Biochemist: Which surface of the target, the DNA-binding protein HU-beta from Streptomyces, does this minibinder cover?

Target: MRRMDKTGLIEETVRRAGDGGSGPSAEETERVLDALFGTLEHAGVIAEALRRGEPVTVLGFGTFHAEDSRAVLQPGRALNEYITHDLPPDRP

Starting binder: SERFEQAAEALEEIAVDEWLEILLELRRRGGITEEEVRQYRDDFREGFGELLQEAAEELRREEEAAAS

Structure prediction before any mutation:
């Protein structure tokens, strides 16, 4: 299983959305991602919310929040269990 | 342009599929139930999808402002 990174996500998006030849370009797709997460020149949706002191909750995944002037992701239960391998107690 | 919305929709679908893969692996390990897989997937689709649409809308507004 391969982890999807930004480049891979862009490539898959262009492939899926452009199947008919009328979909968005890689550049347009990257702009959407940059509008979400932000760039050095433009704050994205998440960064603007955190700047206002508003956490951004992605239900079922985790919550973005600001801590000591840094953006932090607090994992939700499923993500936390996956990365820590915390399984429920055994059921014989 | 409508291409930003199309990109957001495709990004959402791909991100949901990638997240589902992680959820299914956690299910195979016994960490969550099949019902929890569906719940977490649907919650992620809604939450992350909303963020992607908000980003696409911001780009559409910028495009309209530049054209006026």
């Amino acid at each position: 299983m391969r982890r999807m990174d930004k480049t891979g996500l862009i490539e898959e998006t262009v492939r899926r959305a452009g199947d008919g030849g009328s979909g968005p370009s890689a550049e347009e797709t990257e702009r959407v991602l940059d509008a979400l997460f932000g760039t050095l020149e433009h704050a994205g949706v998440i960064a603007e919310a955190l700047r206002r002191g508003e956490p951004v909750t992605v239900l079922g995944f985790g919550t973005f929040h600001a801590e000591d002037s840094r953006a932090v992701l607090q994992p939700g239960r499923a993500l936390n269990e996956y990365i820590t391998h915390d399984l429920p107690p055994d059921r014989p | 342009s409508e291409r930003f919305e199309q990109a957001a929709e495709a990004l959402e679908e791909i991100a949901v599929d990638e997240w589902l893969e992680i959820l299914l692996e956690l299910r195979r390990r016994g960490g969550i139930t099949e019902e929890e897989v569906r719940q977490y997937r649907d919650d992620f689709r809604e939450g992350f999808g909303e963020l992607l649409q908000e980003a696409a809308e911001e780009l559409r507004r910028e495009e309209e402002a530049a054209a006026s």

Structural biologist: Its two helices lie across the target's N-terminal helices, a strand region and a helix near the C-terminus. All structures and binding outcomes here are predictions, with no measured affinities behind them.

Biochemist: What happens on changing the binder's leucine 51 to aspartate?

Structural biologist: Leu51, in the second helix, rests on the target's Val56. The mutant is far less likely to bind, by the model, and finds no reliable pose. Burying a charge against valine is probably costly.

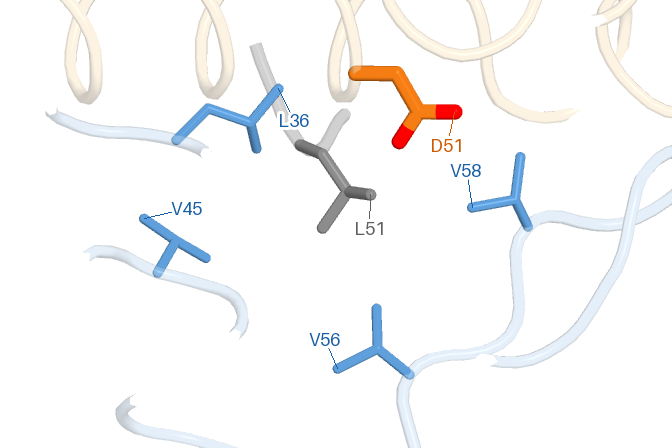
Leucine 51 to aspartate, overlaid on the earlier pose near the target's Val56, with the old side chain gray, the new one orange and target residues blue. Only one of the repeated predictions is pictured each time, with dashes for its possible hydrogen bonds; the discussion ignores those that don't recur across predictions.

Biochemist: And isoleucine 32 to valine with phenylalanine 44 to lysine?

Structural biologist: Ile32, in the binder's loop, grazes the target's Glu81. Phe44 packs against target Val58 and Phe61 and shares a backbone hydrogen bond with target Leu59. Predicted binding becomes much less likely, with no dependable placement. I suspect lysine on that hydrophobic patch, but neither replacement is isolated.

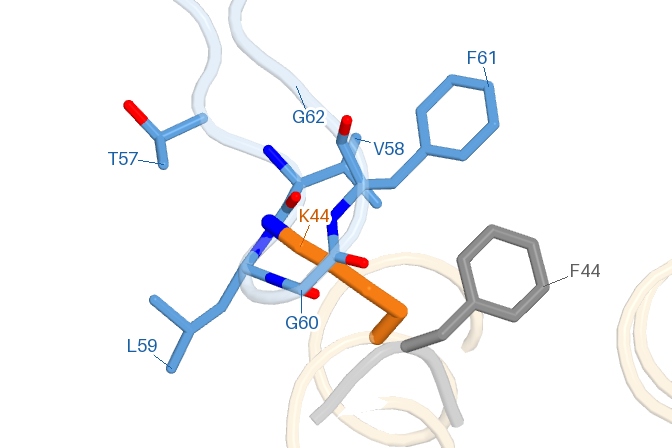
Phenylalanine 44 to lysine, overlaid on the earlier pose beside target Val58, Leu59 and Phe61.

Biochemist: What about alanine 8 to tryptophan plus glutamate 18 to serine?

Structural biologist: In the first helix, Ala8 just reaches the target's Val32, and Glu18 its Arg2 and Met4. The model finds this mutant far less likely to bind and cannot place it confidently. Such light contacts explain little, though tryptophan may lack room.

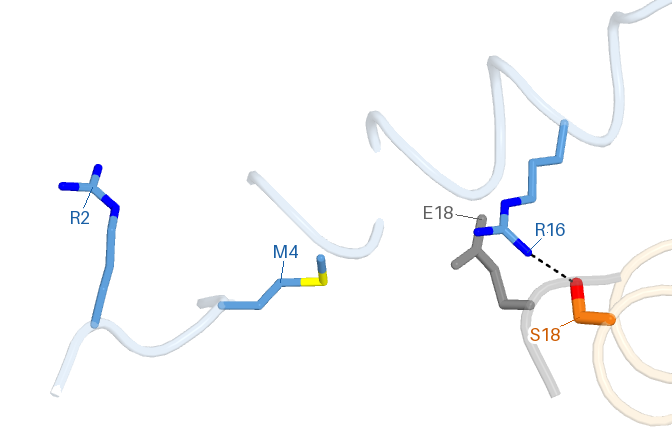
Glutamate 18 to serine, with target Arg2, Met4 and Arg16.

Biochemist: Alanine 55 to proline?

Structural biologist: Ala55 nestles against the target's Ala35 and Leu36. The predicted chance of binding falls sharply, and no convincing pose emerges. Proline lacks a backbone amide hydrogen and probably distorts the second helix.

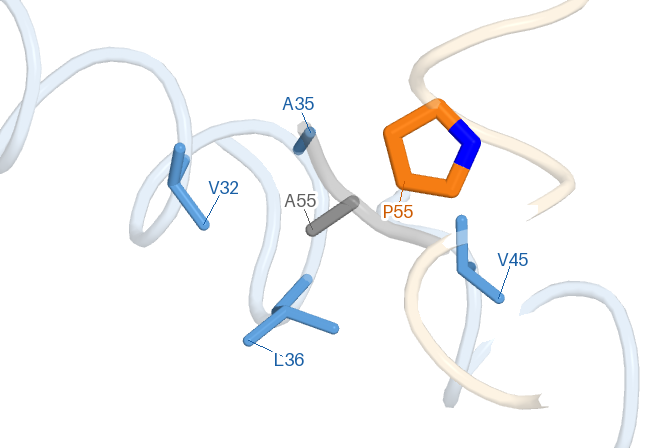
Alanine 55 to proline, with target Ala35 and Leu36.

Biochemist: How about arginine 3 to lysine with glycine 47 to serine?

Structural biologist: Arg3 lies on the target's Pro24 and Glu28, while Gly47 skims its Val58. This mutant is more likely to bind, by the model, and becomes the parent sequence. Lys3 keeps those partners and adds target Gly23 and a hydrogen bond to the Ser22 backbone. Ser47 packs against target Val58 and Leu59, hydrogen-bonding to the latter's backbone. Either replacement could be responsible.

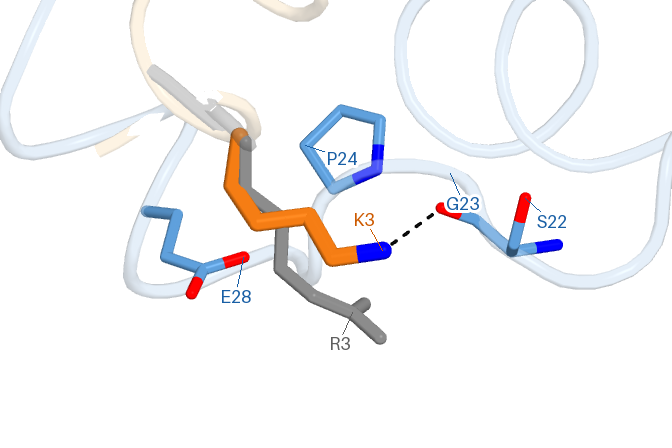
Arginine 3 to lysine, with target Ser22, Gly23, Pro24 and Glu28.

Biochemist: What does alanine 10 to isoleucine do?

Structural biologist: Ala10 touches only the target's Ala17. Binding is predicted to be more likely, so the parent sequence takes on Ile10. It also reaches target Thr13, Arg16 and Pro24, apparently filling spare room, although the binder's Leu11 loses target Leu9 and Thr13.

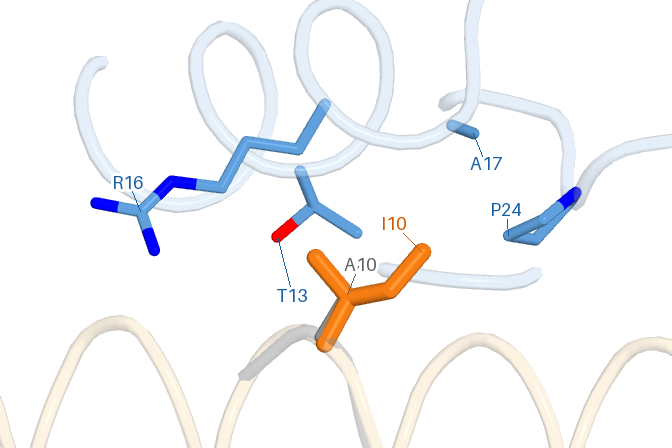
Alanine 10 to isoleucine, with target Thr13, Arg16, Ala17 and Pro24.

Biochemist: Glutamate 18 to phenylalanine, together with alanine 55 to aspartate?

Structural biologist: Glu18 brushes the target's Met4, and Ala55 still sits on its Ala35 and Leu36. By the model, the mutant is much less likely to bind, with no trustworthy pose. Aspartate may suit that nonpolar spot poorly, but Phe18 could contribute too.

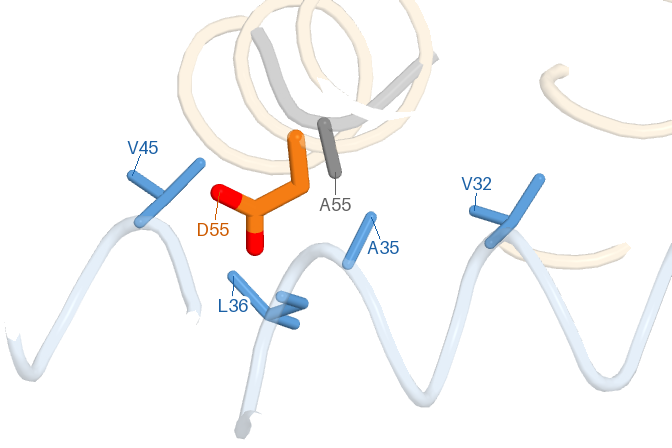
Alanine 55 to aspartate, overlaid on the earlier pose near target Ala35 and Leu36.

Biochemist: And isoleucine 32 to phenylalanine?

Structural biologist: In this parent sequence, Ile32 only just meets the target's Arg77. The model rates the mutant more likely to bind, and Phe32 is carried forward. Its ring packs against target Arg77 and Ala78, plausibly spanning a gap that isoleucine leaves open.

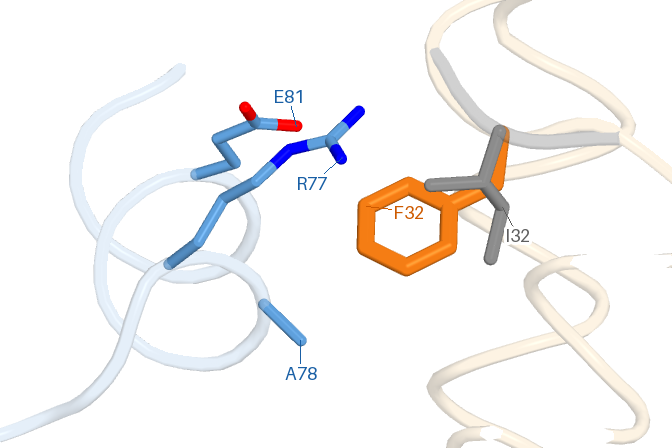
Isoleucine 32 to phenylalanine, with target Arg77, Ala78 and Glu81.

Biochemist: Leucine 26 to methionine?

Structural biologist: Leu26, in the first helix, contacts the target's Ala78, Glu81 and Tyr82. Predicted binding is less likely. Met26 loses Ala78, and the binder's Arg29 gives up target His85 and a hydrogen bond to the Tyr82 backbone. Leucine's branched shape seems to fit better.

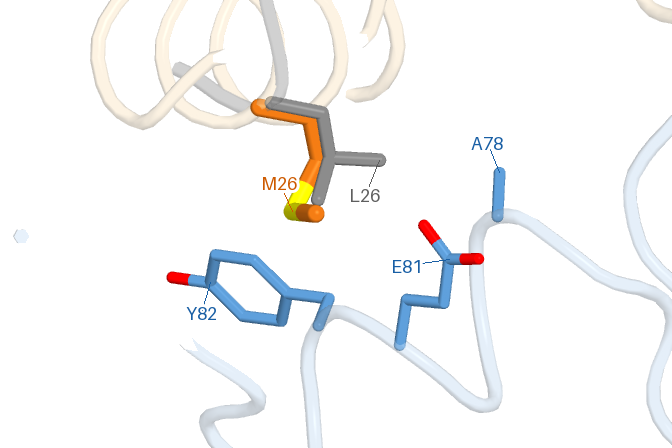
Leucine 26 to methionine, with target Ala78, Glu81 and Tyr82.

Biochemist: What comes of alanine 7 to phenylalanine?

Structural biologist: Ala7 tucks against the target's Pro24 and Thr29. This one is far less likely to bind, by the model. Phe7 keeps Pro24 and trades Thr29 for target Glu28 and Val32, while the binder's Lys3 loses its packing. The ring probably pushes that end of the helix away.

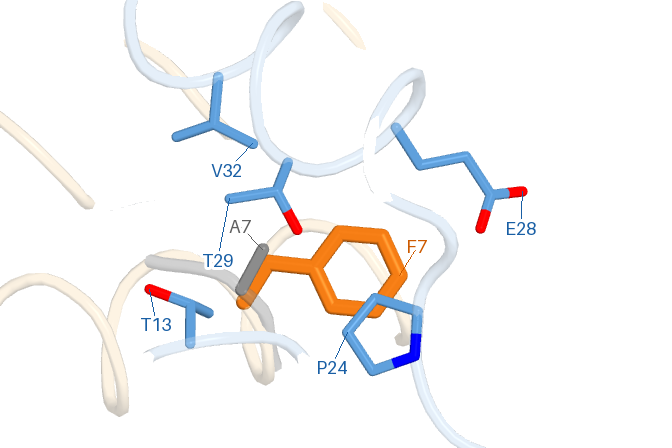
Alanine 7 to phenylalanine, with target Pro24, Glu28, Thr29 and Val32.

Biochemist: And leucine 26 to serine?

Structural biologist: Leu26 again starts against the target's Ala78, Glu81 and Tyr82. The modelled likelihood of binding drops steeply. Ser26 scarcely reaches Tyr82, and the binder's Trp19 and Glu25 lose contacts with the same target helix. Serine presumably lacks the nonpolar bulk that methionine partly retains.

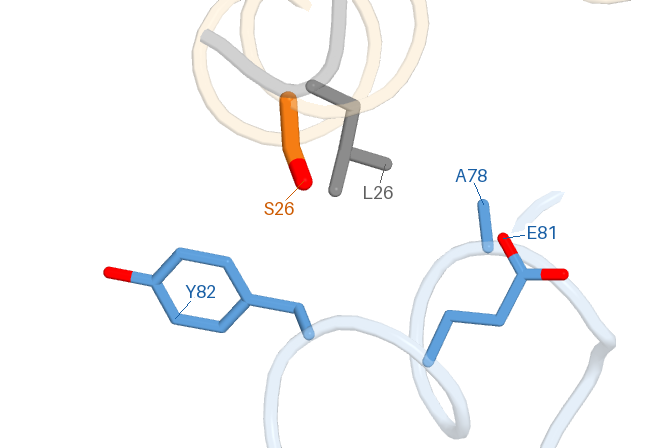
Leucine 26 to serine, with target Ala78, Glu81 and Tyr82.

Biochemist: Leucine 23 to alanine?

Structural biologist: Leu23 makes only glancing contact with the target's Ala78. The mutant is less likely to bind, the model says. Ala23 has no lasting target contact, the binder's Trp19 loses Ala78, and its Gly31 and Phe32 lose target Arg77. Leucine may brace these neighbours.

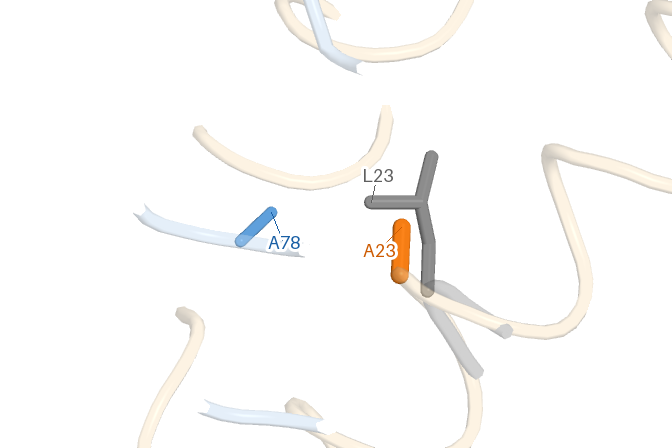
Leucine 23 to alanine, with target Ala78.

Biochemist: How does aspartate 17 to glutamate fare?

Structural biologist: Asp17 forms a salt bridge with the target's Arg16. The predicted chance of binding is about the same, and the parent sequence stays. Glu17 keeps the bridge, so either length seems to serve.

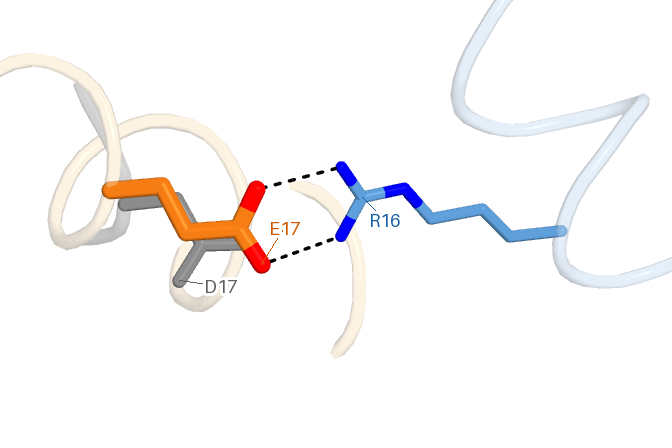
Aspartate 17 to glutamate, with target Arg16.

Biochemist: What about isoleucine 10 to alanine?

Structural biologist: Ile10 spans the target's Thr13, Arg16, Ala17 and Pro24. Reverting makes binding less likely, by the model. Ala10 retains only Ala17, and the binder's Leu11 regaining its earlier contacts apparently cannot compensate.

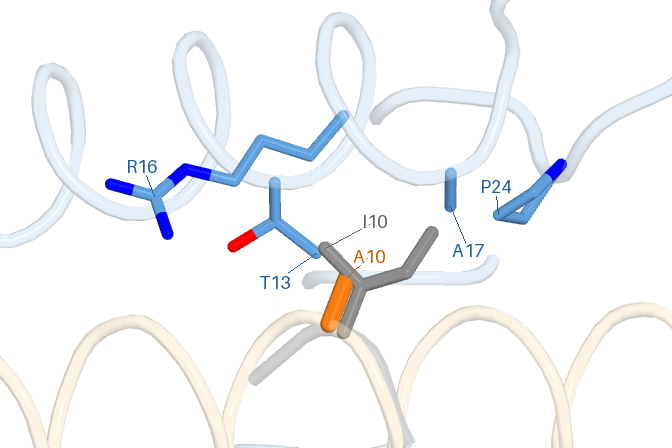
Isoleucine 10 to alanine, with target Thr13, Arg16, Ala17 and Pro24.

Biochemist: Leucine 59 to tyrosine?

Structural biologist: The binder's Leu59, late in the second helix, lies against target Arg31, Val32 and Ala35. The model makes this mutant much less likely to bind. Tyr59 packs against and hydrogen-bonds to Arg31 but leaves the other two, probably a poor trade for snug hydrophobic contact.

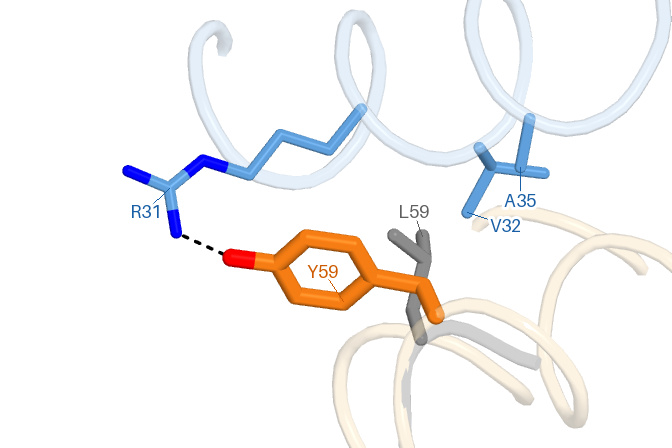
Leucine 59 to tyrosine, with target Arg31, Val32 and Ala35.

Biochemist: And glycine 31 to proline?

Structural biologist: The backbone of Gly31, in the loop, hydrogen-bonds to the target's Arg77. Binding is about as likely as before in the prediction, so glycine remains. Pro31 preserves the bond, suggesting that the loop tolerates its rigidity.

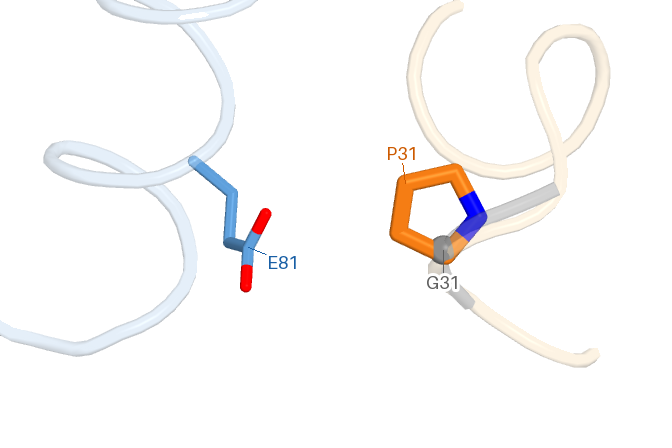
Glycine 31 to proline, with target Glu81.

Biochemist: Phenylalanine 4 to tyrosine with serine 47 to glycine?

Structural biologist: Phe4 covers the target's Glu28, Arg31 and Val32, while Ser47 contacts its Val58 and Leu59. By the model, the likelihood of binding is essentially unchanged, and neither replacement is kept. Tyr4 adds a hydrogen bond to Arg31, whereas Gly47 loses serine's bond and hardly reaches Val58. The effects may cancel, or both may be small.

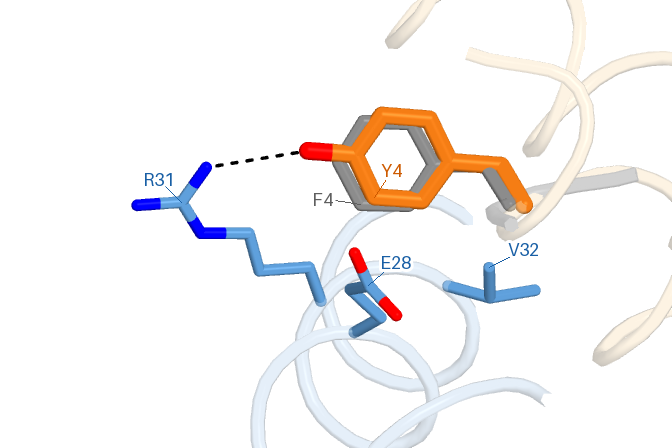
Phenylalanine 4 to tyrosine, with target Glu28, Arg31 and Val32.

Biochemist: Which design is best overall?

Structural biologist: The one carrying Lys3, Ile10, Phe32 and Ser47. By the model, it is far more likely to bind than the starting binder, and its interface is confidently predicted.

Final binder: SEKFEQAAEILEEIAVDEWLEILLELRRRGGFTEEEVRQYRDDFRESFGELLQEAAEELRREEEAAAS

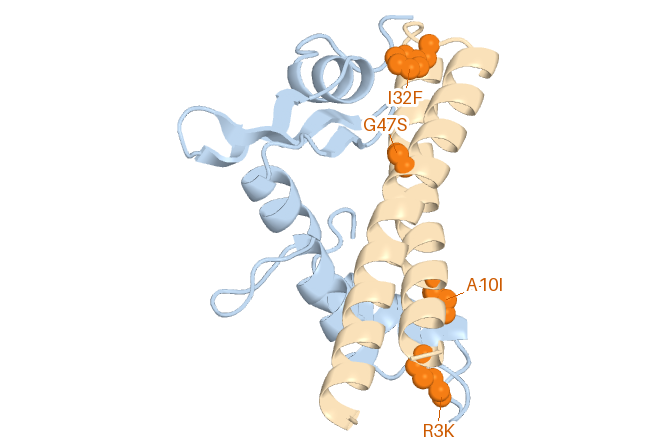
The final complex, with the target pale blue, the binder pale orange and side chains that differ from the start as orange spheres.

Biochemist: So what does this target want from a binder?

Structural biologist: The predictions favor closely fitted nonpolar side chains: on the binder, Ile10 against the target's first helix, Leu26 and Phe32 against the helix bearing target Ala78, Leu51 on the strand, and Leu59 beside target Val32, with Leu23 as a likely brace. Binder Trp19 and Phe44 also pack against the target, though neither is tested alone. Lys3 and Ser47 are favored as a pair, and either acidic residue serves at position 17.

The predictions argue against enlarging the binder's Ala7, shrinking its residues 10, 23 or 26, putting proline at 55, placing charge on hydrophobic patches, or giving up close packing for a hydrogen bond.